# Mutating a minibinder against cold shock-like protein CspE

Target, CspE: MVYGIVKWFNKDQGWGFITTKDGRDIFVHYSGIVDDEDGFKHIRKGDRVKFKIVKGNKGLQANNVIVVERKDFEK

Starting binder: SLAELRREYRIYLNMLRGAERMIRRKLARIAAGEAGAEEEEEEDEDEDDEEVIRILRAGAYFFRGELEDLARKIAAQ

All structures and binding effects here were predicted by computation, and none was measured.

## G to Y at position 18, M to T at position 22

Against the starting binder, the first incumbent, this variant was predicted to bind far more weakly and was dropped. In the binder's first helix, G18 had grazed the target's Q13 and M22 had packed against it. The variant had no reliable pose, but tyrosine may have crowded the site, or threonine fallen short of Q13.

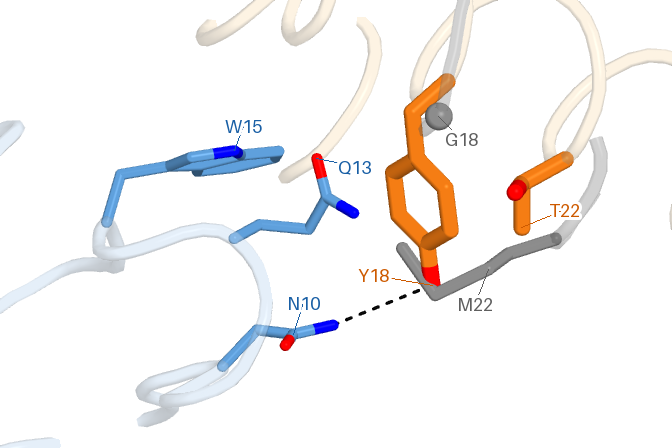
G to Y at 18 and M to T at 22 near target N10, Q13 and W15, with old side chains gray, new ones orange and target residues blue. Here and below, any dashes link polar atoms that lie close in one sampled model; the text goes by what most predictions agree on, which may be fewer bonds.

## R to D at position 54, F to G at position 62

Predicted binding deteriorated sharply, and the incumbent stayed. In the binder's second helix, R54 had made no lasting contact, whereas F62 had rested against target F27, K58 and G59. No convincing pose emerged. Glycine removes the ring and tends to loosen helices, making it the likelier cause.

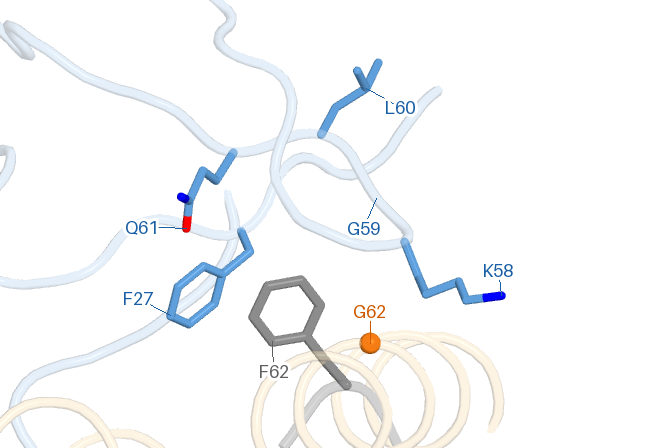
F to G at 62, with target F27 and K58 through Q61.

## A to D at position 58, F to Y at position 63, E to I at position 66

Predicted affinity after these mutations was greatly reduced, and they were discarded. Binder A58 had packed on target F17, F63 on target W15 and F27, and E66 had hydrogen-bonded to the backbone of target K58. The new pose was uncertain. Adding a charge and a hydroxyl against aromatic rings could have been costly, and isoleucine's side chain cannot hydrogen-bond.

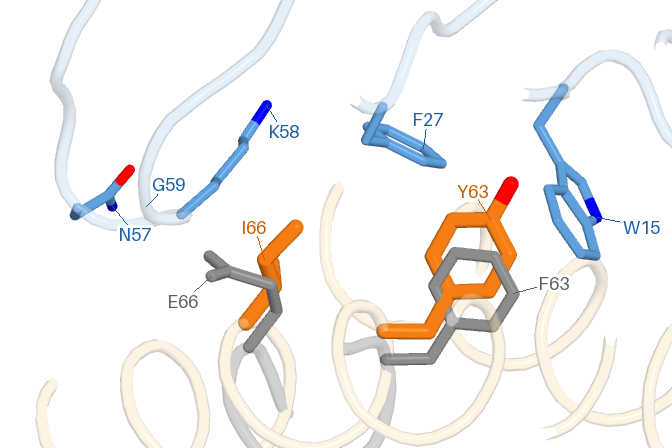
F to Y at 63 and E to I at 66, laid onto the earlier pose, with target W15, F27 and N57 through G59.

## Y to M at position 12, R to Y at position 54

This variant was predicted to bind much more weakly than the incumbent, which remained. Binder Y12 had only brushed target Q61, and R54 had no regular partner. Such sparse contacts do not explain the loss of a dependable pose.

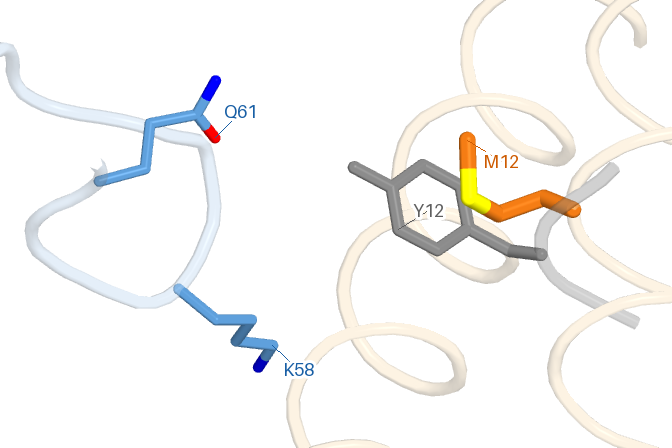
Y to M at 12, with target K58 and Q61.

## F to W at position 62, K to S at position 73

For this variant, computed binding deteriorated, and neither mutation was kept. Binder K73 had scarcely reached target N57, while F62 had sat between target F27 and the K58–G59 loop. Tryptophan preserves aromatic character but may have been too large there; the pose was too uncertain to tell.

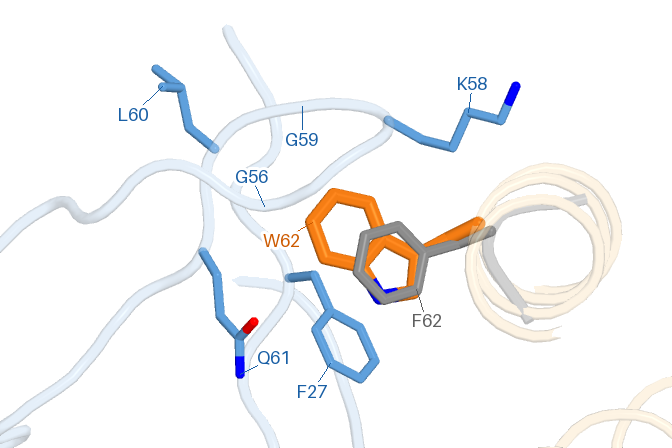
F to W at 62, with target F27, G56 and K58 through Q61.

## E to D at position 51, K to M at position 73

Predicted affinity fell, so the incumbent stood. Binder E51 and K73 had lightly touched target K7 and N57, respectively. Aspartate shortens the acid's reach and methionine removes a charge, but those marginal contacts hardly account for the variant's failure to dock reliably.

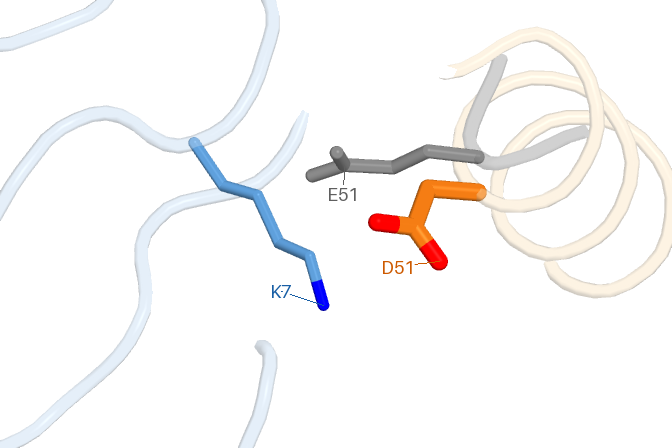
E to D at 51, with target K7.

## E to Q at position 51, F to E at position 63, K to F at position 73

This variant was modelled as a far weaker binder and was set aside without a credible pose. Binder positions 51 and 73 had been peripheral, but F63 had lain against target W15 and F27. Putting a carboxylate on that hydrophobic surface was plausibly the greatest cost.

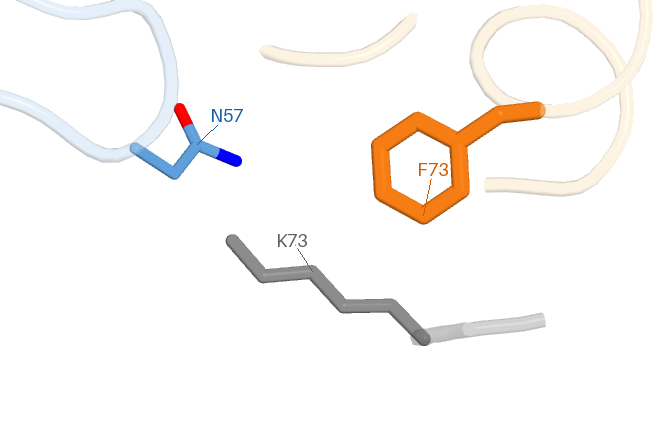
K to F at 73, laid onto the earlier pose, with target N57.

## R to A at position 54, A to K at position 58

Predicted binding improved, and this variant became the incumbent. Binder position 54 still made no steady contact. Binder K58 retained alanine's packing on target F17 and added a salt bridge to target D25. Lysine's hydrocarbon stem can lie on a ring while its charged tip reaches an acid. That probably helped, although the mutations were not tested separately.

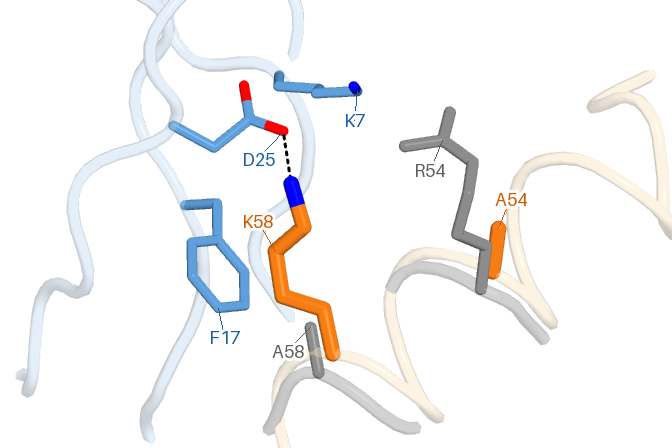
A to K at 58 and R to A at 54, with target K7, F17 and D25.

## E to S at position 43, D to E at position 44

Predicted affinity was about unchanged, and the incumbent was retained. Both positions lay in the binder's loop, without steady target contact before or after. Binder E66 lost its hydrogen bond to the backbone of target K58, suggesting that this bond was dispensable.

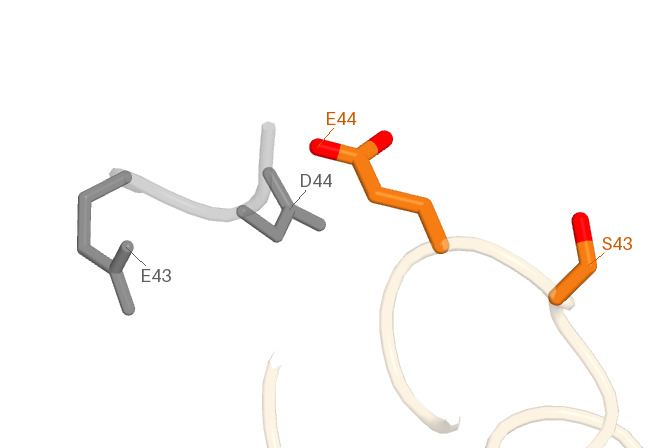
E to S at 43 and D to E at 44, with the old binder laid onto the new pose and no target residue close enough to draw.

## D to G at position 46, E to A at position 50

Variant and incumbent were predicted to bind about equally, so nothing was carried forward. Neither position 46, in the binder's loop, nor 50, in its second helix, engaged the target in either design. Their negative charges apparently mattered little.

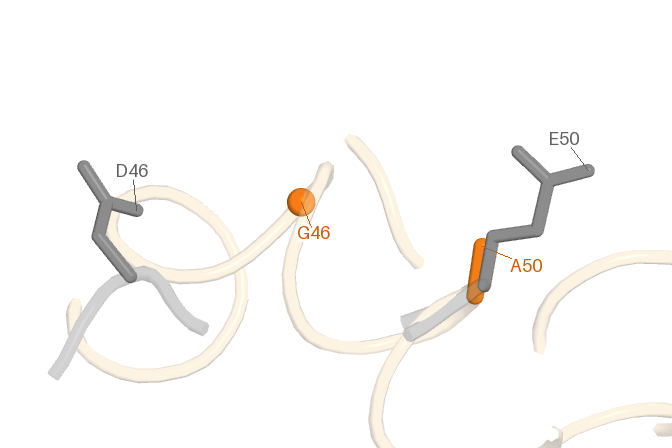
D to G at 46 and E to A at 50, with the old binder laid onto the new pose and no target residue near enough to show.

## I to G at position 55, L to I at position 56, D to E at position 69

Computed binding deteriorated greatly, and the variant was discarded. Binder I55 had packed against target K7, W8 and F17, and L56 against target W8 and W15; D69 had just grazed target N57. No trustworthy pose remained. Removing one side chain and reshaping its neighbor probably disrupted the cover over these aromatic rings.

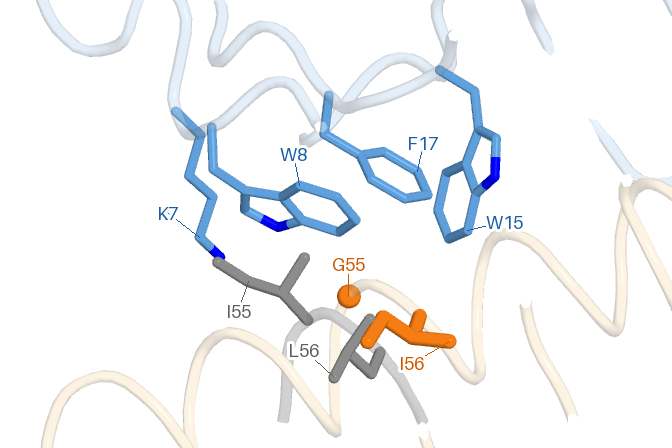
I to G at 55 and L to I at 56, with target K7, W8, W15 and F17.

## G to T at position 18, E to Q at position 66

Predicted affinity dropped steeply, leaving the incumbent in place and the variant without a firm pose. Binder G18 had skimmed target Q13, and E66 had packed on target K58 and bonded to its backbone. Glutamine can still hydrogen-bond, so the lost charge or added bulk at 18 may have mattered more.

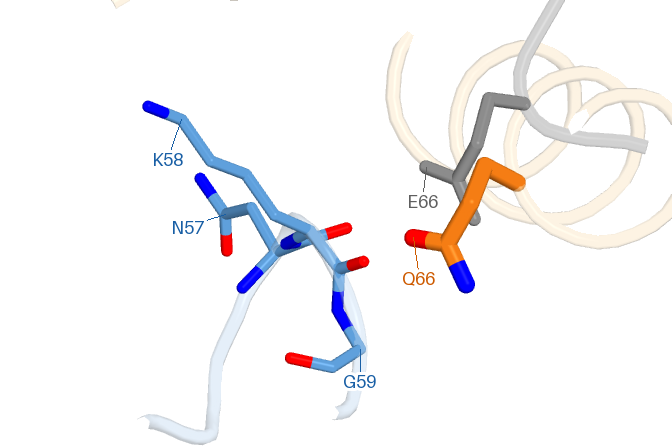
E to Q at 66, with target N57, K58 and G59.

## Y to Q at position 12, K to R at position 58

This variant was predicted to bind more weakly and was not adopted. Binder Q12 lost tyrosine's faint contact with target Q61. Binder R58 still packed on target F17 and formed the salt bridge with D25, which it now also packed against, but it came close to the positively charged target K7. Repulsion may have contributed, though position 12 could share the blame.

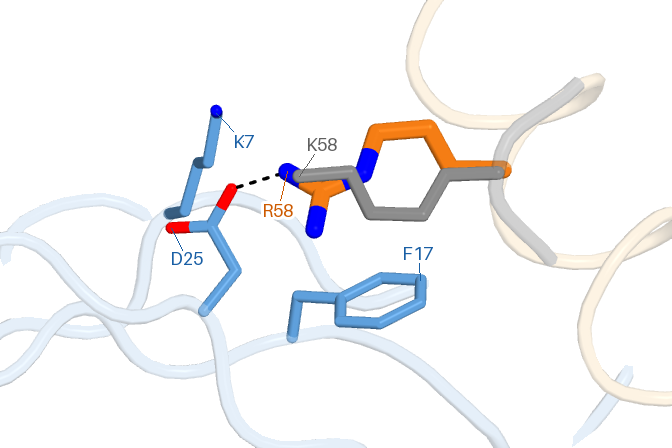
K to R at 58, with target K7, F17 and D25.

## E to S at position 43, F to I at position 63

Modelled binding improved, making this variant the incumbent. Binder S43 stayed clear of the target, and I63 packed on target W15 and F27, as phenylalanine had. Binder Y61 gained packing on target K58, and F62 on target G56 and Q61, while E66 lost its bond to the target's K58 backbone.

Serine at 43 had appeared in a neutral variant, which points toward isoleucine. Its smaller, still hydrophobic side chain may have let the helix settle against the target's loop.

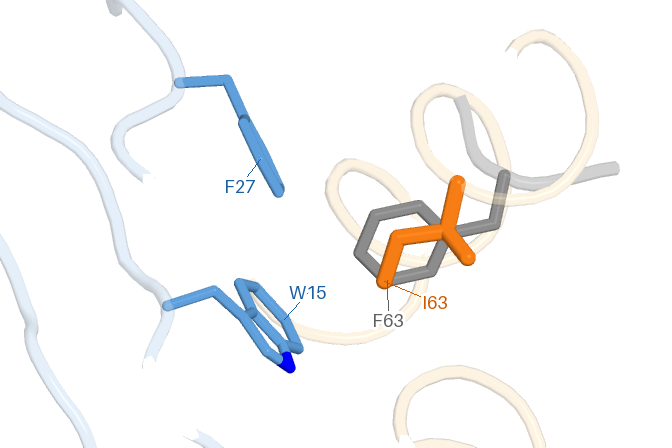
F to I at 63, with target W15 and F27.

## M to Y at position 15, L to F at position 56, F to S at position 62

Predicted affinity was sharply reduced, and the incumbent stayed. Binder M15 had packed on target W15 and H29, L56 on target W8 and W15, and F62 on target F27, G56, G59 and Q61. The variant found no convincing pose. New rings could have crowded the tryptophans, while serine could not fill phenylalanine's space.

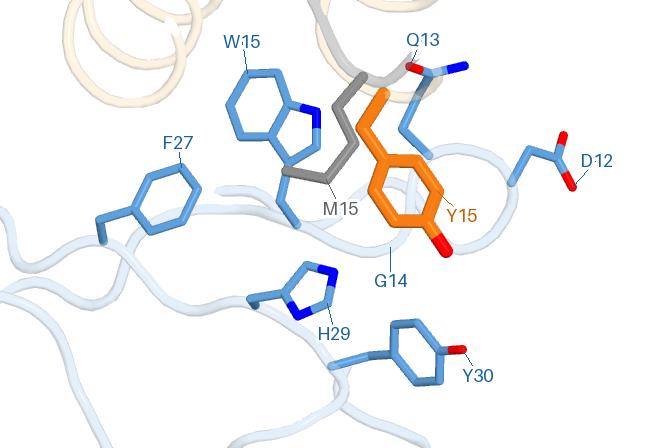
M to Y at 15, laid onto the earlier pose, with target D12 through W15, F27, H29 and Y30.

## E to P at position 42, E to M at position 47, D to L at position 69

This variant was predicted to bind more tightly and became the incumbent. In the binder's loop, position 42 remained out of contact, and M47 lost glutamate's slight contacts with target W8 and K45. Binder L69 kept packing on target N57 but gave up the hydrogen bond D69 had by then formed with it. The contacts do not explain the gain; leucine's preference for helices or a less acidic binder might have helped.

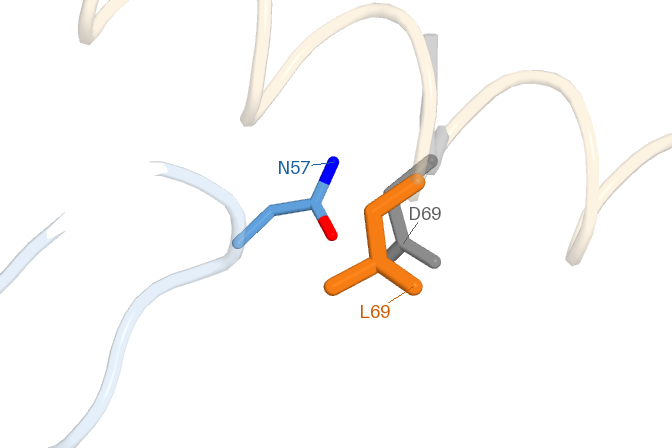
D to L at 69, with target N57.

## I to A at position 55, F to L at position 62

Computed binding deteriorated severely, and both mutations were dropped. Binder A55 kept contact with target W8 but lost K7 and F17. Binder L62 held target F27 and G59, trading G56 and Q61 for F17 and K58.

Binder M47 now packed on target K7 and W8, and binder K58 exchanged its salt bridge with target D25 for a hydrogen bond to that residue's backbone. The smaller side chains seem to have shifted the interface into a poorer fit.

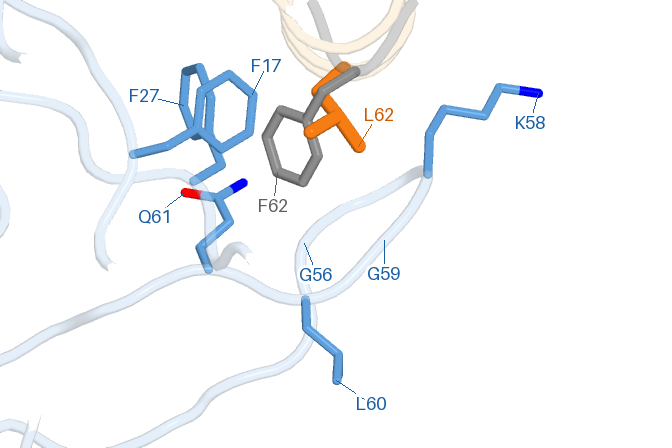
F to L at 62, with target F17, F27, G56 and K58 through Q61.

## K to H at position 26, D to E at position 44

Predicted affinity was essentially unchanged, and the incumbent remained. Position 26, in the binder's first helix, and 44, in its loop, had no persistent target contact before or after, which probably explains their tolerance.

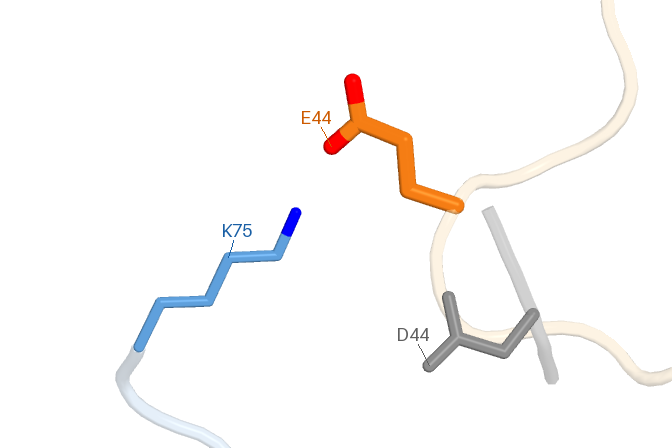
D to E at 44, with the old binder laid onto the new pose and target K75 drawn.

## G to L at position 18, F to V at position 62, E to Y at position 66

This variant was predicted to bind far more weakly than the incumbent and was discarded without a reliable pose. Binder G18 had lain beside target Q13, F62 had bridged target F27 and the nearby loop, and E66 had hydrogen-bonded to the backbone of target N57. Valine probably underfilled the site at 62, while leucine and tyrosine may have added unwelcome bulk.

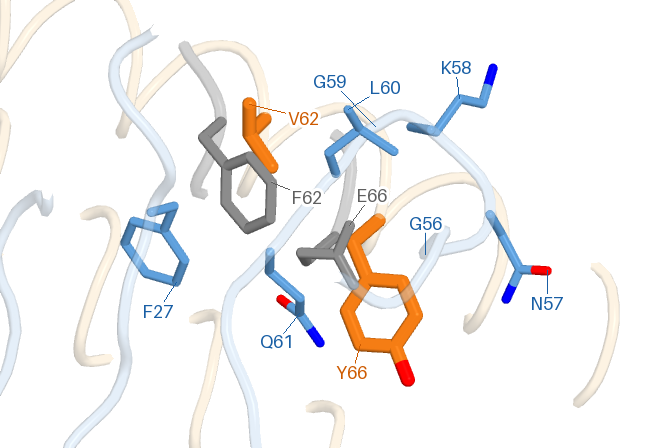
F to V at 62 and E to Y at 66, with target F27 and G56 through Q61.

## The overall best design

Final binder: SLAELRREYRIYLNMLRGAERMIRRKLARIAAGEAGAEEEEPSDEDMDDEEVIAILRKGAYFIRGELELLARKIAAQ

This design carried P42, S43, M47, A54, K58, I63 and L69. It was predicted to bind far better than the start, with a confidently modelled interface.

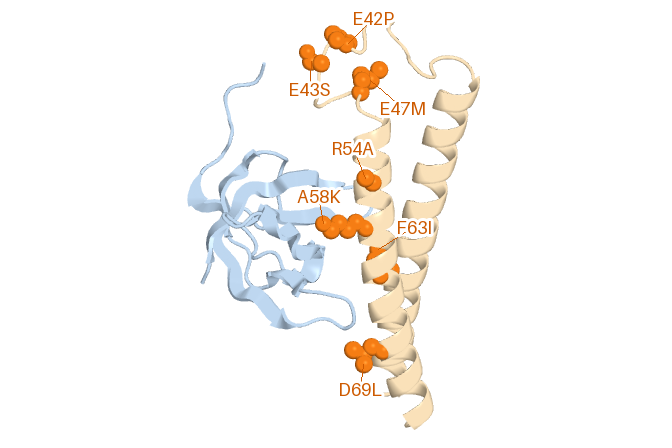
The final complex, with the target pale blue, the binder pale orange and side chains that differ from the start as orange spheres.

## What CspE wants from a binder

The predictions favored hydrophobic side chains of suitable size over the target's aromatic W8, W15, F17 and F27, supplied by binder M15, I55, L56, F62 and I63. Every variant replacing F62 fared worse, whether the substitute was larger or smaller. At binder position 58, lysine was favored, packing on target F17 and pairing with D25.

At the edges, binder M22 packed on target Q13 and Y61 on target K58. The target's N57 was held by packing from binder L69 and hydrogen bonds from E66 and the G65 backbone.

The predictions argued against shrinking binder I55, enlarging G18, replacing E66, putting a polar group at 63, or using aspartate or arginine at 58. Binder positions 26, 43, 44, 46 and 50 tolerated the changes tried. Every variant combined mutations, so these single-position preferences remain inferences.